Engineer: The target is a co-chaperone DjlA N-terminal domain-containing protein from Cyanophyceae: MINYADLTDEQRQLYLKALIAVARVDGQLDEEETSFFMQIAEGVGIEAPLAQTYLADETGAPLDISGIPPMRNAAGALILRDLAAMAVVNSQLVEKEEELIFQIGKAMQFSAEEINEFIDWAFMGLQWQLKSASLLERYAQPSPQPSE

The starting design is a 93-residue minibinder: SYYERIANPLKAARREAEEEYAFLLSVEGNLADAPEADREQHASYLAQLESLIDQADALLADPDADTDRMQEVARDVWAVLKDSNALVARYRN

In silico complex, binder last:
Amino acid sequence: MINYADLTDEQRQLYLKALIAVARVDGQLDEEETSFFMQIAEGVGIEAPLAQTYLADETGAPLDISGIPPMRNAAGALILRDLAAMAVVNSQLVEKEEELIFQIGKAMQFSAEEINEFIDWAFMGLQWQLKSASLLERYAQPSPQPSE
Amino acid sequence: SYYERIANPLKAARREAEEEYAFLLSVEGNLADAPEADREQHASYLAQLESLIDQADALLADPDADTDRMQEVARDVWAVLKDSNALVARYRN
């Protein structure tokens, strides 16, 4: 299974720039968006100092869509998956976030239907996690009694 | 479409709110001797869920509804469900 460590240096830069661009589409990152970016970075094996240099780069150029190479492959799928997960993490998908994800995915030569699969998957995952938390609370009782 | 992508989670949350409302009603009799704070919480959760269901229904009936508001209502349902399920758990038996 492909992961961040399997990406080329150029693909890793694209991954990080795309995540930041989606997170910043409405303006500057807030604390929640910053925390989520760091959690994604840690979860895929990005070292914290490296991730923080991308967060701190206020002069970083916006993601250059025209510079995105064709990548309809496992690396591009990894990027789209994590962009979609970022976009829905706060239970708020902004239309401009969705539009940017489509621009990135189309530049990598995914079809609209393929890009939709990633975004729909991310929403199903959010609902799955919310339901899981709800179920756990429904049965949160002091020490269940033994069946004797 | 973007609208459908936002509307579908709200429909799911509304269905969960309806189920939780029924759970809260099912434990109502067990609250007869409960502390006043728990009875007040129970009444508050019923009122909040009823209001959120009404808001969801109004938004879903409006094809021009504000999608930011739809997402906010869905989040509010899940936040209430978390707290209200804890109360239900205390009074199921």

How does it sit?

Analyst: All structures and outcomes here are computed predictions, untested by experiment. The binder uses helices 1 and 3. At one end, its Y2, R5, I6 and Q71 gather around the target's loop residue L93. In the middle, binder W78 rests against target L130, K131 and S134. Farther along, binder E20, F23 and N85 meet target R138.

Engineer: Call the best design so far the template. What does the swap R5Y in helix 1 do?

Analyst: Computed binding goes down. R5 forms salt bridges with target E98 and D120, hydrogen-bonds to N116 and lies against L93, I119 and F123. The candidate has no reliable pose; a rigid ring may fit poorly here.

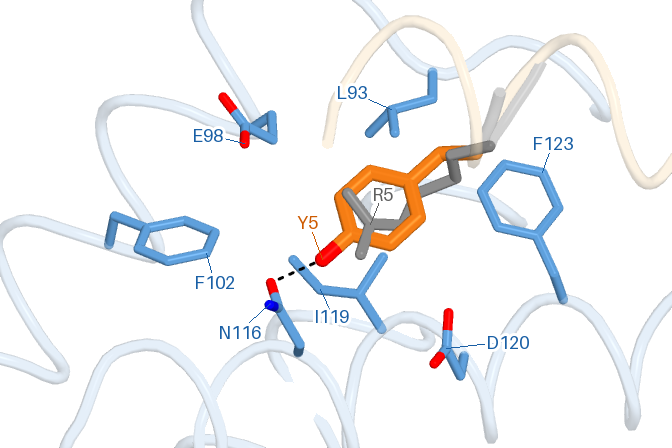
R5Y near target L93, E98, I119 and D120, with the old side chain gray, the new one orange and target residues blue. Dashes in these pictures mark polar contacts in a single prediction; the text follows the consensus of the predictions, so the two can differ.

Engineer: And Y2N, in the same helix?

Analyst: The modelled interaction gets weaker. Y2 covers target L93, V94, E95 and E98 and hydrogen-bonds to the backbone there. Asparagine is probably too short to do that, though its placement is uncertain.

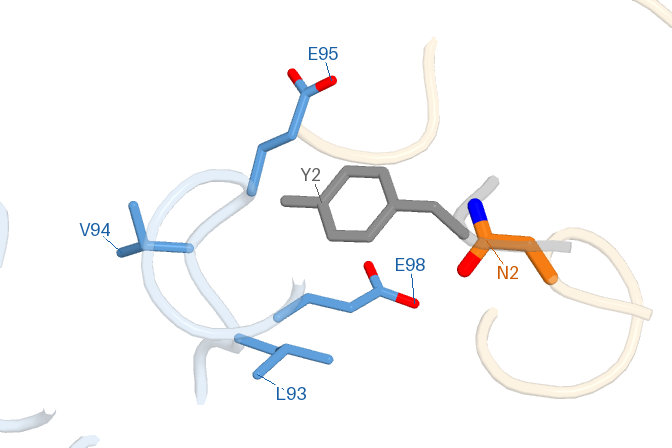
Y2N beside target L93, V94, E95 and E98.

Engineer: What about I6Y, a turn along?

Analyst: Computed binding is about level, so the template stays. I6 rests on target L93, whereas tyrosine only grazes L93, E98 and F123. Binder P9 gains contact with target Q127, and binder E16 a salt bridge to R138, but Y2 loses its hold on target L93 and V94. These changes may cancel.

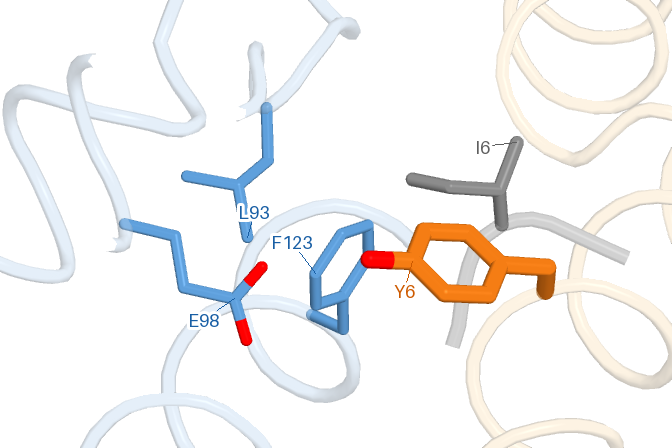
I6Y with target L93, E98 and F123.

Engineer: F23Q, farther down helix 1?

Analyst: It is predicted to destabilize the complex. The phenyl ring lies against target R138. No dependable pose emerges with glutamine, which plausibly offers arginine a poorer surface than an aromatic face does.

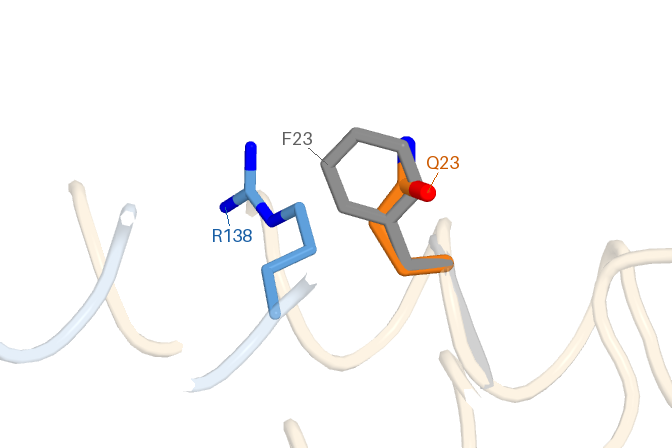
F23Q next to target R138.

Engineer: How does K82R in helix 3 fare?

Analyst: The modelled interaction hardly changes, and K82 stays. Lysine leans on target E137, while arginine keeps the charge and only brushes it.

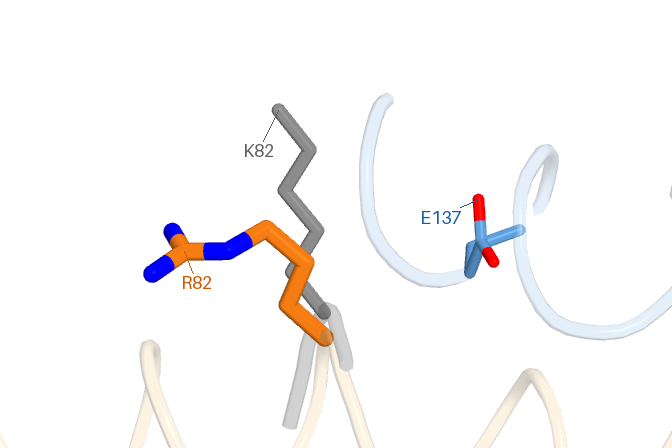
K82R beside target E137.

Engineer: Back in helix 1, what about I6M?

Analyst: Computed binding goes down. Branched isoleucine may hold target L93 more firmly than flexible methionine, but the candidate's pose is too uncertain to explain why tyrosine is tolerated and methionine is not.

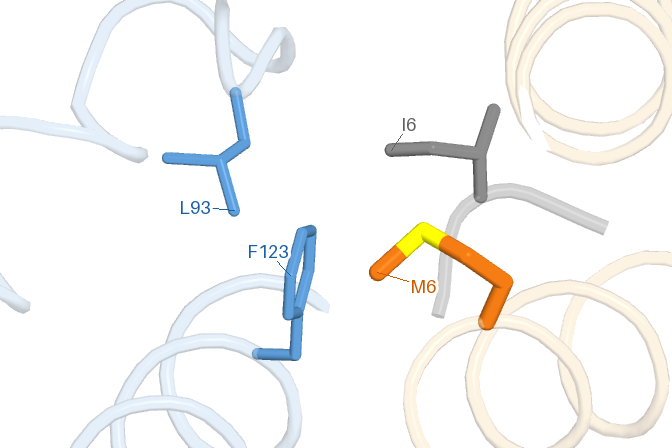
I6M near target L93 and F123.

Engineer: And K82N?

Analyst: Computed binding holds roughly steady, so the swap is not kept. In place of lysine's packing against target E137, asparagine skims A133, S134 and E137. Positive charge seems dispensable here.

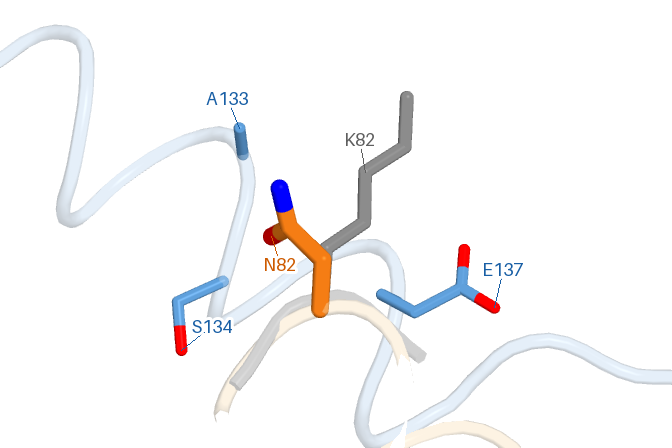
K82N with target A133, S134 and E137.

Engineer: What happens with W78Y, in the middle of helix 3?

Analyst: The modelled interaction gets weaker. Tryptophan spans target L130, K131 and S134. The candidate cannot be placed with confidence; tyrosine's smaller ring may cover too little of that helix.

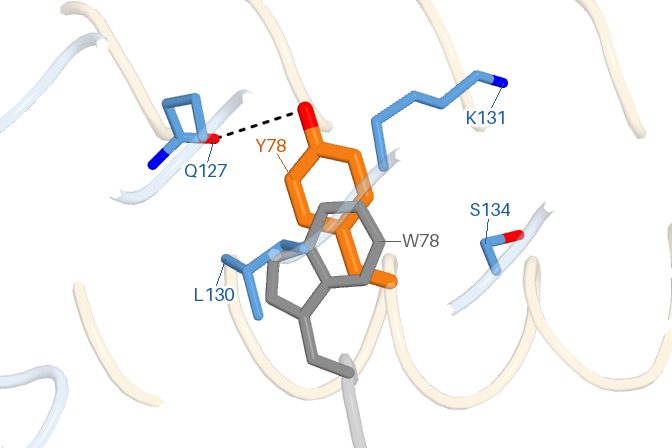
W78Y facing target Q127, L130, K131 and S134.

Engineer: Q71W, earlier in that helix?

Analyst: This swap is predicted to destabilize the complex. Q71 fits against target Q92 and L93 and hydrogen-bonds to the L93 backbone. Tryptophan's position is unresolved, but it may lose that bond and crowd the loop.

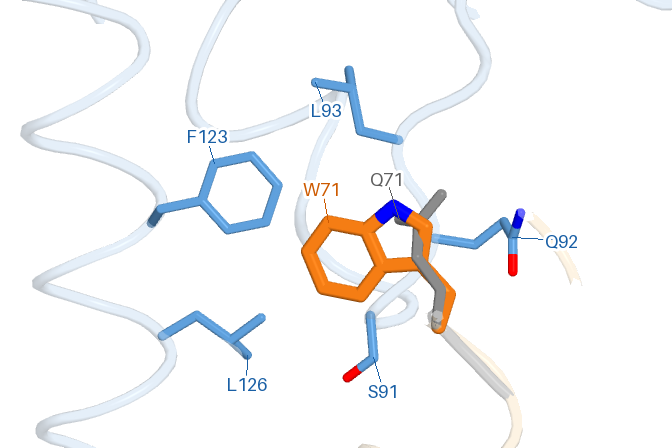
Q71W laid onto the template's pose, near target S91, Q92, L93 and F123.

Engineer: And N85R, toward the helix's other end?

Analyst: Computed binding goes down. N85 hydrogen-bonds to target S134 and R138 and nestles against E137. There is no trustworthy pose for arginine, which is probably too long and may be repelled by R138.

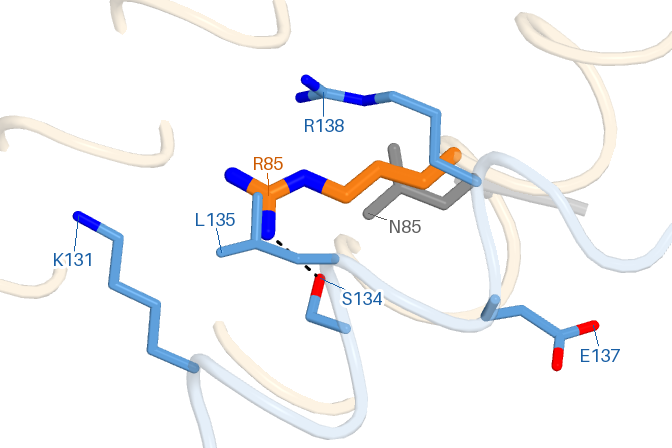
N85R among target S134, E137 and R138.

Engineer: What does R5L do?

Analyst: The modelled interaction gets stronger, and this candidate becomes the template. Leucine gives up arginine's salt bridges to target E98 and D120 and sits against N116 and I119, while the backbone of binder P9 gains a hydrogen bond to target Q127. Taken with R5Y, this suggests that compact aliphatic packing suits the site better than a charge or a large ring.

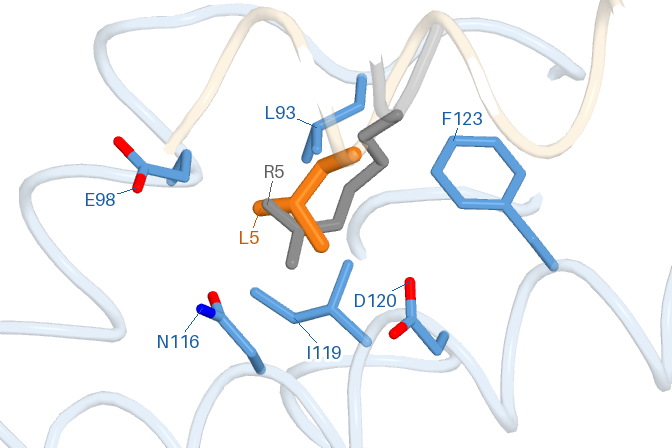
R5L with target E98, N116, I119 and D120.

Engineer: How about A89S, late in helix 3?

Analyst: Computed binding goes up, so the template is now R5L/A89S. With L5 in place, alanine contacts target R138; serine reaches Q141 as well. A small polar group may suit these polar neighbours, although no hydrogen bond appears.

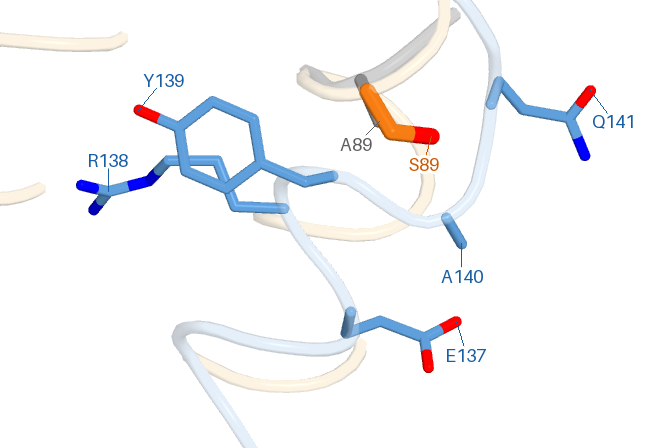
A89S beside target R138 and Q141.

Engineer: And W78M?

Analyst: The modelled interaction gets much weaker. In this template, W78 lies across target Q127, L130 and K131. Methionine keeps Q127 and L130 but loses K131, and a new hydrogen bond from the binder's L81 backbone to target S134 does not compensate. As with tyrosine, the missing breadth of the indole is the likely cause.

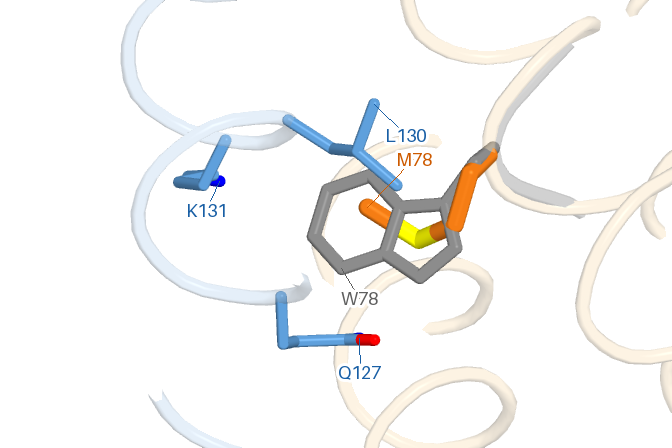
W78M facing target Q127, L130 and K131.

Engineer: What about A74M, a turn earlier?

Analyst: It is predicted to stabilize the complex and joins the template. Alanine has no consistent target contact, whereas methionine lightly touches S91, F123 and Q127. Binder I6 now reaches target F123, and binder W78 hydrogen-bonds to Q127. Binder R92 trades a hydrogen bond to the target's R138 backbone for contact with P144. With methionine's own contacts so light, the benefit may come through its neighbours.

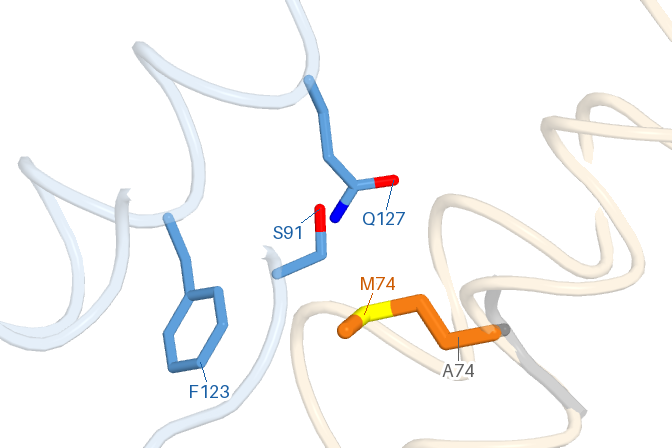
A74M near target S91, F123 and Q127.

Engineer: A86R, also in helix 3?

Analyst: Computed binding goes down sharply. A86 sits against target E137, so arginine might seem to offer a salt bridge, yet the candidate finds no convincing pose. There may be room only for a small residue.

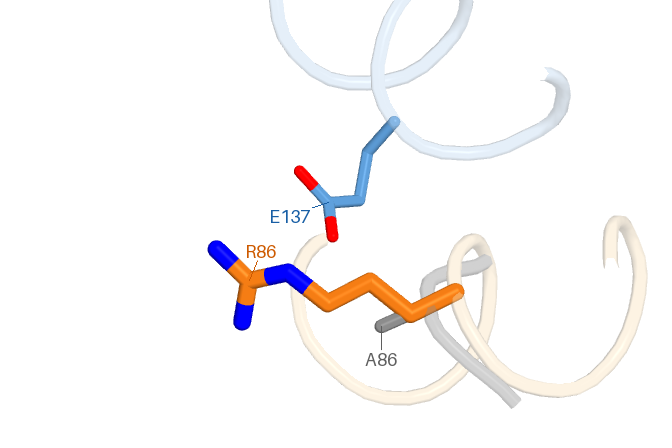
A86R laid onto the template's pose, beside target E137.

Engineer: And N85K next door?

Analyst: It is predicted to destabilize the complex severely. N85 still hydrogen-bonds to target S134 and R138 in the template, and lysine leaves the placement uncertain. Like arginine, it probably puts too much length and positive charge beside R138.

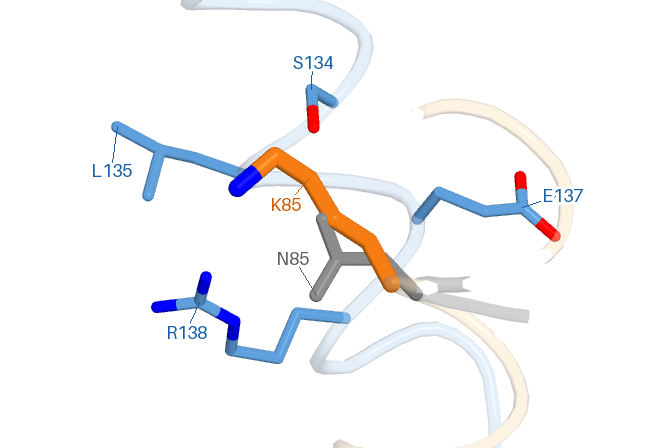
N85K laid onto the template's pose, among target S134, E137 and R138.

Engineer: Which design is best overall?

Analyst: R5L/A74M/A89S, with a confidently predicted interface and computed binding far above the start: SYYELIANPLKAARREAEEEYAFLLSVEGNLADAPEADREQHASYLAQLESLIDQADALLADPDADTDRMQEVMRDVWAVLKDSNALVSRYRN

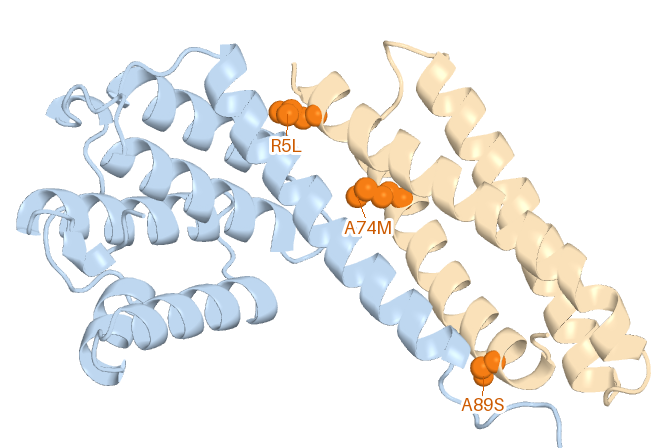
The whole final complex, with the target pale blue, the binder pale orange and the side chains of R5L/A74M/A89S as orange spheres.

Engineer: So what does this target want from a binder?

Analyst: Around target L93, I119 and F123, the predictions favor aromatic Y2, aliphatic L5 and I6, methionine at 74, and Q71 bonding to the loop's backbone. Along the target helix from Q127 to R138, they favor the broad ring of W78, aromatic F23, short hydrogen-bonding N85, and small residues at 86 and 89, with serine preferred at 89. Binder E16, E19 and E20 pair with target K131 and R138, though no swap tests them, and position 82 seems tolerant.

The predictions argue against shrinking Y2 or W78, making F23 polar, placing large rings at 5 or 71 or methionine at 6, and especially against long, positively charged side chains at 85 or 86.